An arginine stands out on this target. It lies in a strand, with a glutamate-bearing loop at the strand's far end and a helix alongside, so a binder here meets positive charge, negative charge and greasy surface within a small area. The target is a toxin co-regulated pilus biosynthesis Q family protein from Betaproteobacteria, and the sequence shown may be just one domain of it. The binder is an antibody Fv, a heavy and a light variable domain.

Target: MLQLVPGKGRISAALRDYAKANGWELAWEMERDFPIDYPATFSGTFLEVMEQVAKSLQNTDTPIRIKVYEANKVIRVIHATR

Starting antibody: VH: EVQLVQSGAEVKKPGESLKISCKGSGYDFTGYWIGWVRQMPGEGLEWLGIIHPDDSDTKYSPSFQGQVTISVDKSINTAYLHWSSLKASDTAMYFCARDASLPGLEYEDSQYFGPWGQGTLVTVSS VL: EIQMTQSPSTLSASVGDRVTITCRASQSISNFLAWYQQKPGKAPKLLIYKASTLQSGVPSRFSASGSGTEFTLTISGLQPDDFATYYCQQHNSSLLAFGQGTKVEIK

Predicted structure:
């Protein structure tokens, strides 16, 4: 479960901490980062939560791609070129 | 519904060029890897390569590197497999397939394929 | 380069039989293995991914297990629709590799 609390830092930090707690390494490779402006709760397996986060972020005007490396448990968050 | 529709069968001569297509519909085309797979007559499946339509990031099987070109036109949700000079040994069925990843996630080291195109038979003979 | 070897190459069975197909990888691929079904003249259909996860819409008579280098696909109570060729595919690396296939034929 991942909870996003408004005013409690930025999306990149919340995701990095969540990934680490689940045995994953998350690299935020975008120049832009986002404050946590709205409360959100995501439930499920780690990757199910990451899917929900990706969907939530694609409802903004910021195109992102989330690359998953399952063998080494690495996530890369990058800017989509669309 | 998610669909991949491939171009029709081709009969060609050695040395000719060819570009076959795979049009995706019913999903966000730019959010998923597209792969190409070859099946020679009476034989098994061989992957050729994969491409991500967002940025055209392309990975080829070492066996096919330099022999085919994979490309996309994302304005019409279409992927292509292209030969500049066909050989008789290129005679095969060619399938496109979309990765079966969850929406919004791309698996870089774990590609398996859900929806497949119907196949394009390419026959190259003198 | 990871090589995938299936056994048997051909398997004869009757409706109602329990059949097992084996796939062996040349090196460990953890649980990153998929199974496909293909009928003549048709595209492959994904059955199983991550060694044991059933794709949506696939009948529960299909099951699979394994990790590391040894994997099995089992059909419990073979149906007429199940006579086809089955392929394993490793998905542990950026290089995709298929097994050579196992044809399941009517006895």
């Amino acid at each position: 479960m991942l909870q996003l609390v408004p005013g409690k830092g930025r999306i990149s930090a919340a995701l990095r901490d969540y990934a680490k707690a689940n045995g994953w390494e998350l690299a935020w490779e975008m120049e832009r980062d986002f404050p946590i402006d709205y409360p959100a709760t995501f439930s499920g397996t780690f990757l199910e939560v990451m899917e929900q986060v990706a969907k939530s972020l694609q409802n903004t005007d910021t195109p992102i791609r989330i690359k998953v490396y399952e063998a080494n448990k690495v996530i890369r968050v990058i800017h989509a070129t669309r | 519904e998610v669909q991949l529709v491939q171009s029709g069968a081709e009969v060609k001569k050695p040395g000719e060029s060819l570009k076959i297509s795979c049009k995706g519909s019913g999903y966000d085309f730019t959010g998923y890897w597209i792969g190409w797979v070859r099946q020679m007559p009476g034989e098994g499946l061989e992957w050729l390569g994969i491409i991500h339509p967002d940025d055209s990031d392309t990975k080829y099987s070492p066996s096919f590197q330099g022999q085919v070109t994979i490309s996309v036109d994302k304005s019409i949700n279409t992927a292509y497999l292209h030969w500049s000079s066909l050989k008789a040994s290129d005679t095969a069925m060619y399938f496109c397939a979309r990765d079966a990843s969850l929406p919004g996630l791309e698996y870089e080291d774990s590609q398996y394929f859900g929806p497949w195109g119907q196949g394009t038979l390419v026959t190259v003979s003198s | 380069e990871i090589q995938m070897t299936q056994s048997p190459s051909t398997l004869s069975a009757s409706v109602g039989d329990r059949v097992t197909i084996t796939c062996r990888a040349s090196q460990s691929i953890s649980n990153f293995l998929a199974w496909y079904q293909q009928k003549p003249g048709k595209a492959p259909k994904l059955l199983i991914y991550k060694a044991s996860t059933l794709q949506s819409g696939v009948p529960s008579r299909f099951s699979a297990s394994g990790s590391g280098t040894e994997f099995t696909l089992t059909i419990s109570g073979l149906q007429p629709d199940d006579f086809a060729t089955y392929y394993c595919q490793q998905h542990n690396s950026s290089l995709l590799a298929f097994g050579q296939g196992t044809k399941v034929e009517i006895k």

Residues are numbered sequentially along each chain, not by an antibody scheme. All structures and outcomes here are computed by a structure prediction model; none is measured in the lab.

The arginine is the target's Arg65. In the starting model, heavy Asp54, Asp55 and Glu106 all form salt bridges with it. The third heavy loop, CDR-H3, runs along the target's strand, with Glu106 and Glu108 pairing backbone to backbone with Ile66 and Val68. Heavy Leu105 sits on Met50, Glu51, Ile66 and Val68, and light Lys50 forms a salt bridge with the target's Glu70. Each design below changes the best one so far, called the parent.

The first design combines three heavy-chain changes: Asp54 to Asn and Asp55 to Asn in CDR-H2, and Asp109 to Lys in CDR-H3. The predicted bond with the target is far weaker than in the parent, which stays in place. Asp54 and Asp55 both pair with Arg65, Asp54 also hydrogen-bonds around Thr81 and Arg82, and Asp109 reaches the backbone of Glu70 and Ala71. The model finds no reliable placement for the variant. Three negative charges vanish at once, a likely problem beside an arginine, but the design can't say which loss matters most.

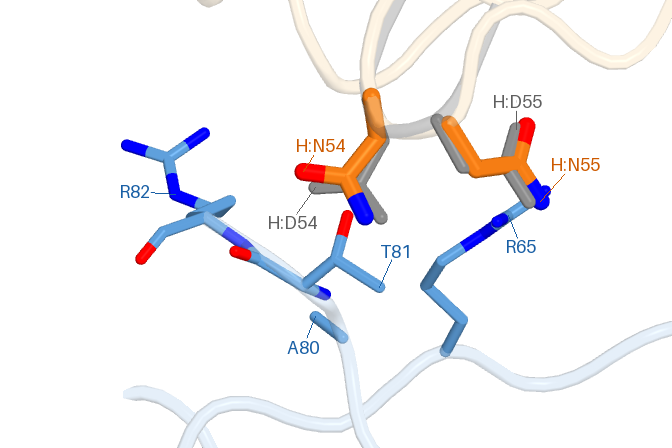
Heavy Asp54 to Asn and Asp55 to Asn, laid onto the parent's pose, with the old side chains in gray, the new ones in orange and the target's Arg65, Ala80, Thr81 and Arg82 in blue. The close-ups each come from a single predicted structure, whose polar contacts are dashed; the discussion ignores those that don't recur across predictions.

Next come heavy Asp54 to Arg, Leu105 to Ile and Glu106 to Gln. With these applied, binding is presumably maintained at about the parent's level, so nothing is carried forward. Arg54 now sits near the like-charged Arg65, yet it packs there and hydrogen-bonds to the backbone of Arg82. Ile105 keeps most of the greasy contacts but loses Met50. Gln106 gives up its salt bridge and keeps the backbone pairing. Gains and losses may offset one another, though the contacts don't prove it.

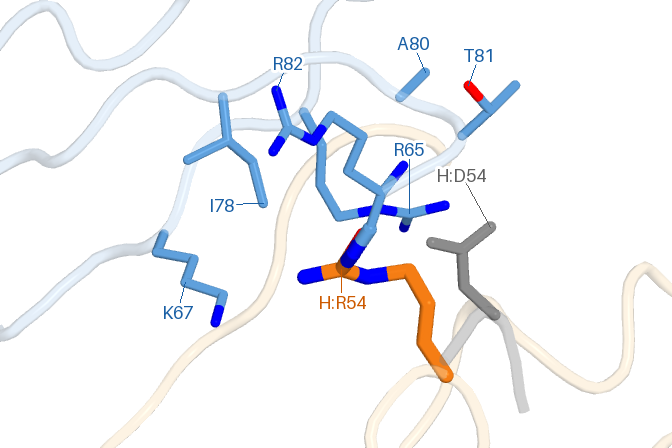
Heavy Asp54 to Arg, shown with the target's Arg65, Lys67, Ile78, Ala80, Thr81 and Arg82.

The third design carries heavy Asp57 to Glu in CDR-H2, heavy Leu102 to Phe in CDR-H3 and light Asn92 to Tyr in CDR-L3. Together they are expected to lower affinity for the target, and the parent stays. On paper the contacts improve: Glu57 gains a salt bridge with Lys67, Phe102 still rests on Glu51, and Tyr92 reaches Ala71, where Asn92 touched nothing steadily. The contacts therefore don't explain the drop.

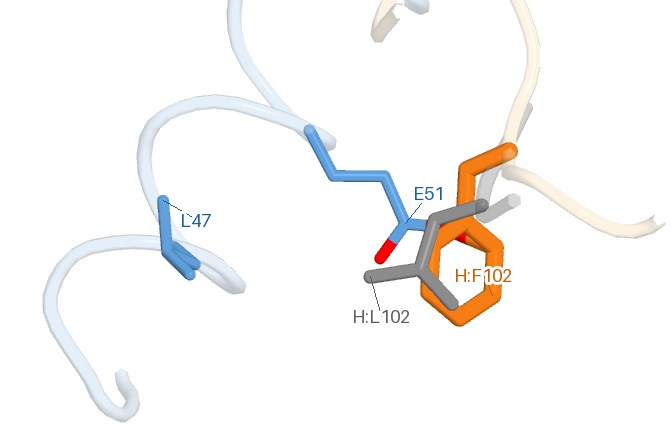
Heavy Leu102 to Phe, shown with the target's Leu47 and Glu51.

Light Asn92 to Tyr is then tried alone. Binding is expected to decrease relative to the parent, which is kept. The new ring only grazes Ala71. An alanine offers an aromatic side chain little surface to hold, which may be why the larger residue earns nothing here. This change could account for some of the previous design's loss, but not necessarily all of it.

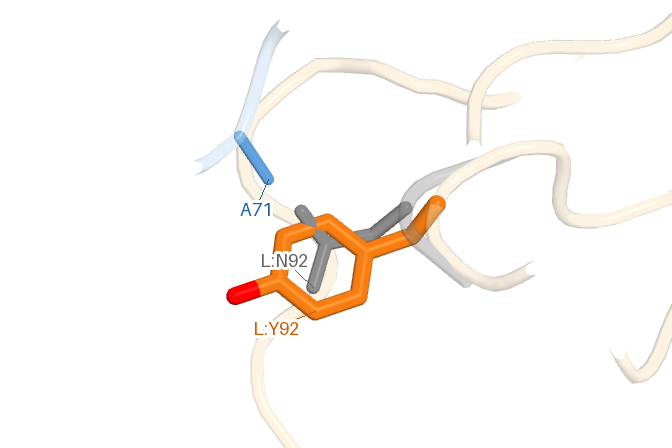
Light Asn92 to Tyr, shown with the target's Ala71.

Another triple follows in the heavy chain: Asp55 to Asn, Pro103 to Ile and Gly104 to Phe. Against the target, its predicted effect is strongly unfavorable, and the parent holds. Before the change, Asp55 pairs with Arg65, Pro103 rests on Lys55, and Gly104 passes close to Ala54, Gln58 and Ile66 without firm contact. Afterwards the model settles on no dependable arrangement. Putting a bulky ring where glycine had no side chain is a plausible cause, but the other two changes are not ruled out.

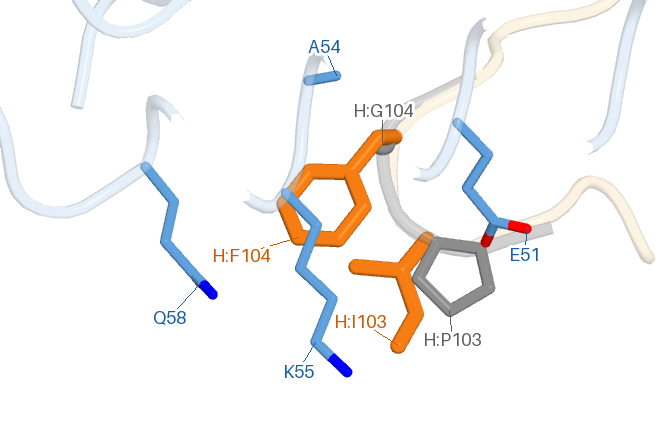
Heavy Gly104 to Phe and Pro103 to Ile, shown with the target's Glu51, Ala54, Lys55 and Gln58.

Heavy Pro103 to Glu comes by itself. Its predicted effect on binding is close to null, so the parent remains. Like the proline, Glu103 lies against Lys55. A negative side chain beside a lysine sounds helpful, but the model shows no settled salt bridge here, which may be why little changes.

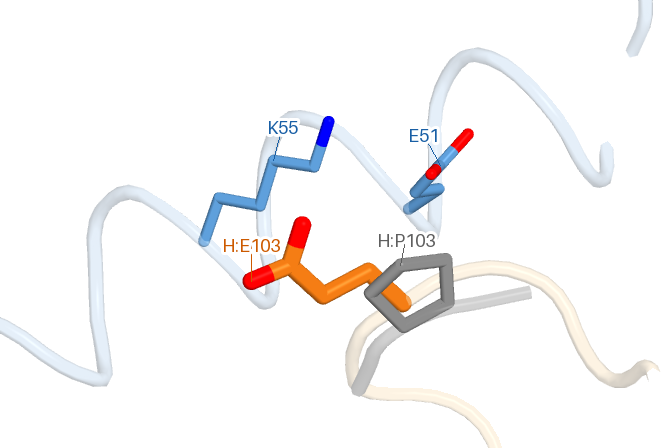
Heavy Pro103 to Glu, shown with the target's Glu51 and Lys55.

Heavy Gln111 to Ile sits near the end of CDR-H3. In this variant the predicted bond with the target is weaker than in the parent, and the change is dropped. Neither residue touches the target steadily, and the only new contact is Glu106 resting on Lys67. Any effect must be indirect, and the contacts don't reveal it.

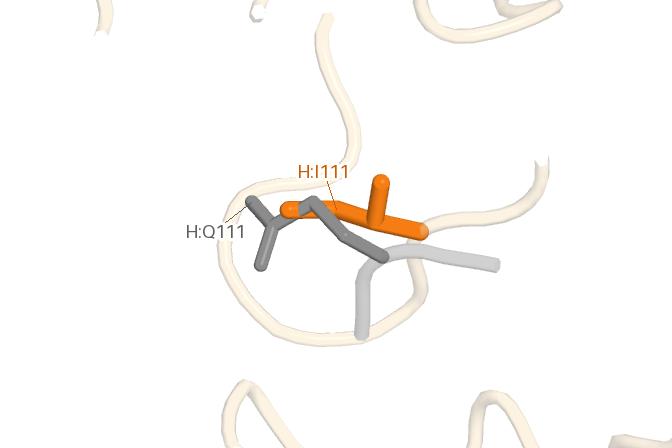
Heavy Gln111 to Ile, with no target residue close enough to be drawn.

The next design joins heavy Pro103 to Glu, heavy Glu106 to Lys and light Asn92 to Tyr. With all three applied, binding is presumably enhanced, and this design becomes the new parent. Glu103 now forms a salt bridge with Lys55, and its backbone hydrogen-bonds to Glu51, although its charge also sits near that glutamate's. Lys106 trades the salt bridge with Arg65 for packing on Arg65 and Lys67, and keeps its backbone pairing. The salt bridge from Asp55 to Arg65 is lost, while Leu102 gains Glu48. Glu103 alone was neutral and Tyr92 alone was unfavorable, so the gain may come from Lys106 or from the combination; no design separates the two.

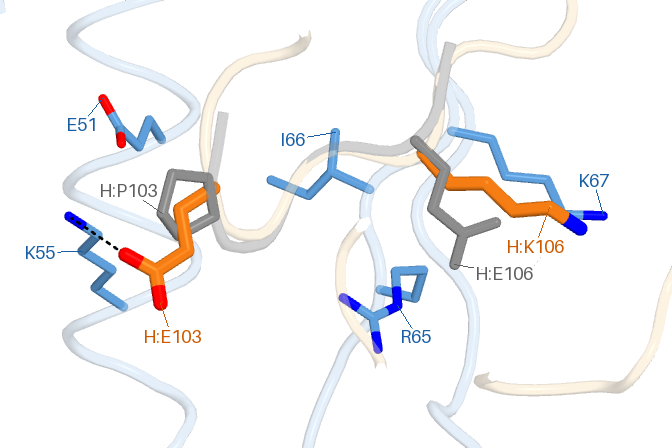
Heavy Glu106 to Lys and Pro103 to Glu, shown with the target's Glu51, Lys55, Arg65, Ile66 and Lys67.

On the new parent, heavy Asp54 to Glu is a single change in CDR-H2. It is expected to raise affinity for the target, and it is carried forward. The salt bridge with Arg65 stays, and the side chain now hydrogen-bonds to Thr81 and its backbone while packing against it. The negative charge is the same and the side chain is longer, which probably helps it serve both residues.

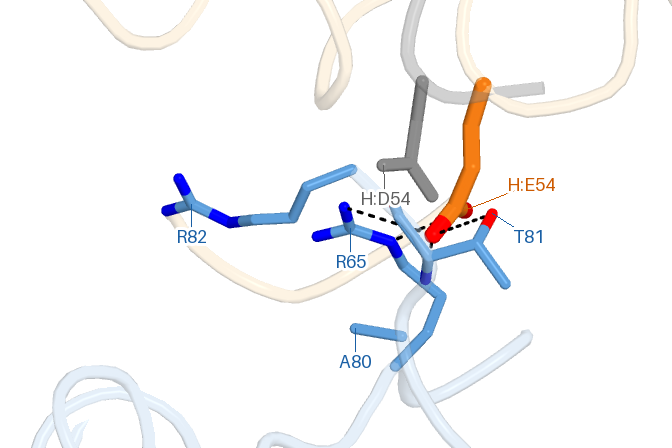
Heavy Asp54 to Glu, shown with the target's Arg65, Ala80, Thr81 and Arg82.

Heavy His52 to Phe, also in CDR-H2, is tested alone. Binding is expected to decrease relative to the parent, which stays. Phe52 packs on Arg65, where His52 had no steady contact in this parent. Glu108 gains a salt bridge with Lys67, while the backbone of Gly104 swaps its partner from Ile66 to Arg65. The contacts look no poorer overall, so the loss goes unexplained.

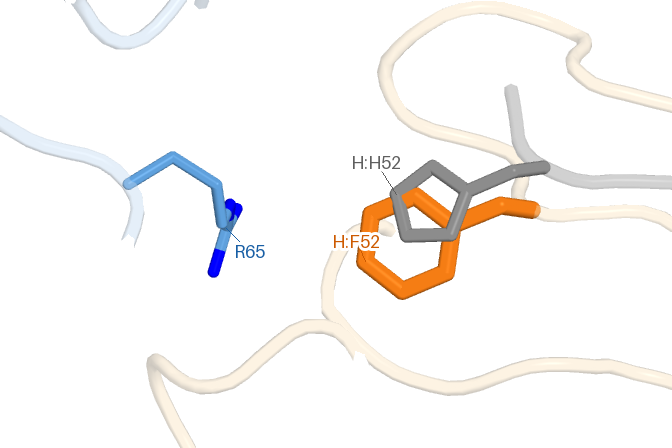
Heavy His52 to Phe, shown with the target's Arg65.

Heavy Leu102 to Ile is a subtle swap in CDR-H3. Against the target, its predicted effect is strongly unfavorable, and leucine is retained. Ile102 still touches Leu47, Glu48 and Glu51. Elsewhere, Glu54 loses its hold on Thr81's backbone, and Glu103 loses its backbone bond to Glu51. Both side chains are greasy and equal in size, so the branched shape of isoleucine may be what disturbs the fit.

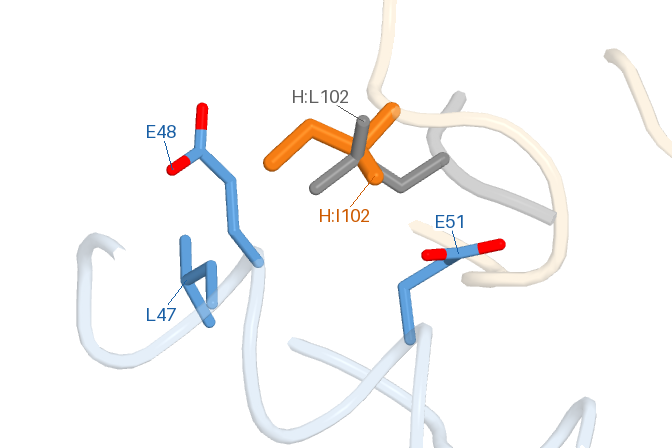
Heavy Leu102 to Ile, shown with the target's Leu47, Glu48 and Glu51.

Three more CDR-H3 changes arrive together: heavy Glu103 to Asp, Leu105 to Tyr and Tyr107 to Leu. Their predicted effect on binding is strongly unfavorable, and the parent is unchanged. Leu105 had been buried among Leu47, Met50, Glu51, Ile66 and Val68, and Tyr107 had covered Leu47, Val68 and Glu70. The variant has no trustworthy placement. A larger, more polar tyrosine may suit the greasy spot under residue 105 poorly, but the three effects can't be untangled.

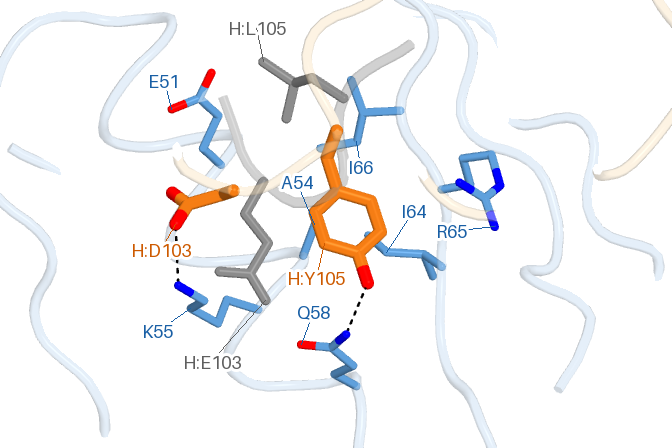
Heavy Leu105 to Tyr and Glu103 to Asp, shown with the target's Glu51, Ala54, Lys55, Gln58, Ile64, Arg65 and Ile66.

Now heavy Lys106 to Gln and Tyr107 to Phe are paired with light Phe32 to Asn in CDR-L1. The predicted bond with the target is far weaker than in the parent, so none is kept. Gln106 holds the same contacts as Lys106, without the charge near Lys67. Phe107 loses Glu70, and Asn32 gives up Phe32's packing on Glu70 and Ala71. Lost contact around Glu70 is a reasonable suspect, shared between two of the changes.

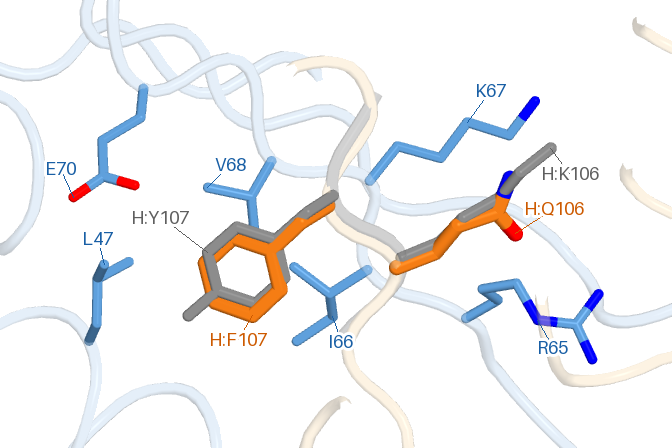
Heavy Lys106 to Gln and Tyr107 to Phe, shown with the target's Leu47, Arg65, Ile66, Lys67, Val68 and Glu70.

Heavy Glu54 to Asn returns to CDR-H2 as a lone change. With it applied, binding is presumably much reduced, and Glu54 stays. The model no longer places the antibody with confidence. Asparagine is polar but neutral, so the likely cost is the charge that paired with Arg65. The earlier Arg54 design lacked that charge too and held level, but with two other changes and new contacts of its own.

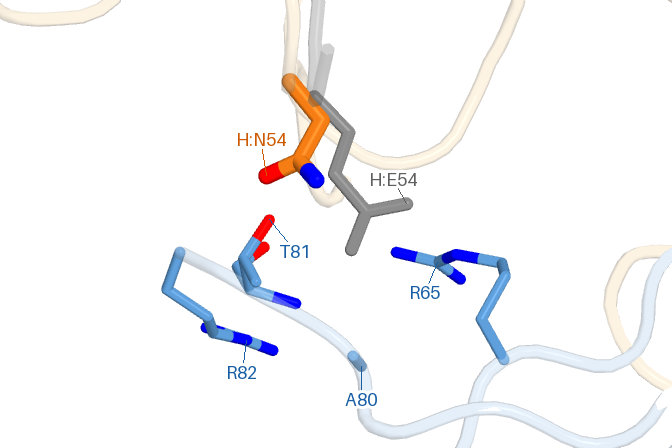
Heavy Glu54 to Asn, laid onto the parent's pose, with the target's Arg65, Ala80, Thr81 and Arg82.

Light Tyr92 to Trp enlarges the ring beside Ala71. It is expected to lower affinity for the target by a wide margin, and the parent stays. Tyr92 was only skimming Ala71, and with tryptophan the model has no clear pose. The extra bulk may simply not fit.

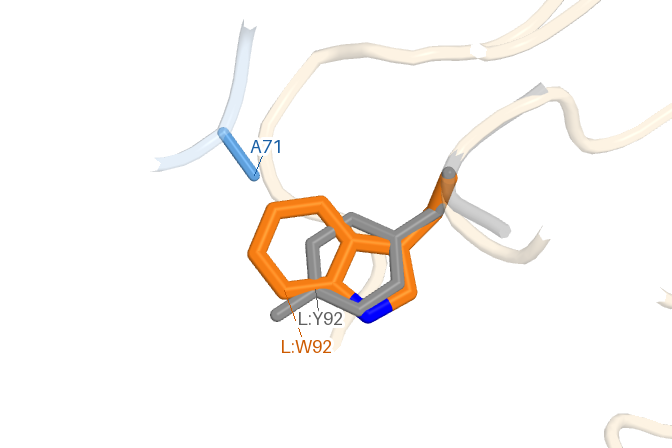
Light Tyr92 to Trp, laid onto the parent's pose, with the target's Ala71.

One design makes four heavy-chain changes: His52 to Phe, Glu54 to Asp, Asp99 to Thr and Ser101 to Gly. Binding is expected to increase relative to the parent, and all four are carried forward. Phe52 packs on Arg65, and Asp54 keeps its salt bridge there but gives up Thr81. Residues 99 and 101, in CDR-H3, touch nothing steadily before or after. Glu103 also loses its packing on Glu51. Phe52 alone was unfavorable, so its partners seem to matter, but the contacts don't show which one.

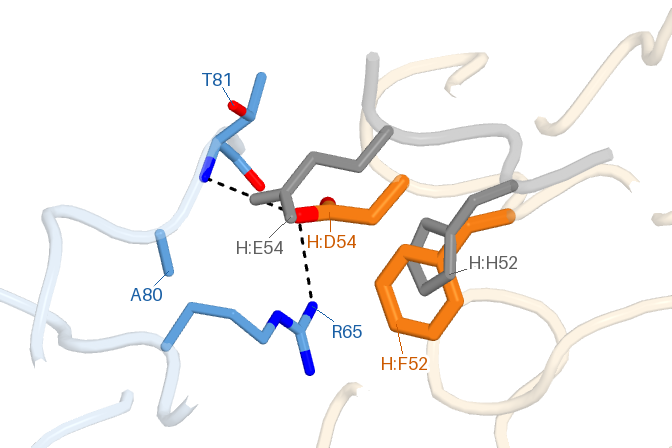
Heavy Glu54 to Asp and His52 to Phe, shown with the target's Arg65, Ala80 and Thr81.

That last design is the overall best, predicted to bind far better than the start. It differs from the starting antibody at heavy 52, 99, 101, 103 and 106 and at light 92; heavy 54 is aspartate again.

Final antibody: VH: EVQLVQSGAEVKKPGESLKISCKGSGYDFTGYWIGWVRQMPGEGLEWLGIIFPDDSDTKYSPSFQGQVTISVDKSINTAYLHWSSLKASDTAMYFCARTAGLEGLKYEDSQYFGPWGQGTLVTVSS VL: EIQMTQSPSTLSASVGDRVTITCRASQSISNFLAWYQQKPGKAPKLLIYKASTLQSGVPSRFSASGSGTEFTLTISGLQPDDFATYYCQQHYSSLLAFGQGTKVEIK

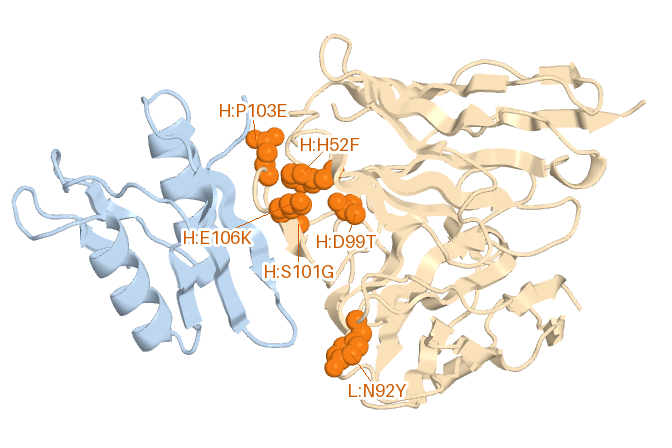
The whole final complex, with the target in pale blue, the binder in pale orange and the side chains that differ from the start as orange spheres.

What does this target want from a binder? The predictions favor a negative side chain at heavy 54, facing Arg65. Aspartate and glutamate both serve, while asparagine fails badly, even alone. Arginine held level once, in company, so the rule is strong but not absolute.

Along CDR-H3, they favor leucine at 102, against the helix, where even isoleucine costs a lot. Position 105 wants a compact greasy side chain over Met50, Ile66 and Val68: leucine is the safe choice, isoleucine was tolerated in a mixed design, and tyrosine appeared only in a poor one. Glutamate at 103 can pair with Lys55, though it brings nothing by itself. Lysine at 106 belongs to the best designs, but its own share is unproven. Tyr107 and light Phe32 look worth keeping near Glu70, as do Asp109 and light Lys50; the first three were altered only within failing groups, and Lys50 was never tested.

What to avoid, on these predictions, is neutralizing heavy 54, enlarging light 92 to tryptophan, or judging a change by its contacts alone. Phe52 and Tyr92 each look unfavorable singly, yet both sit in the final design.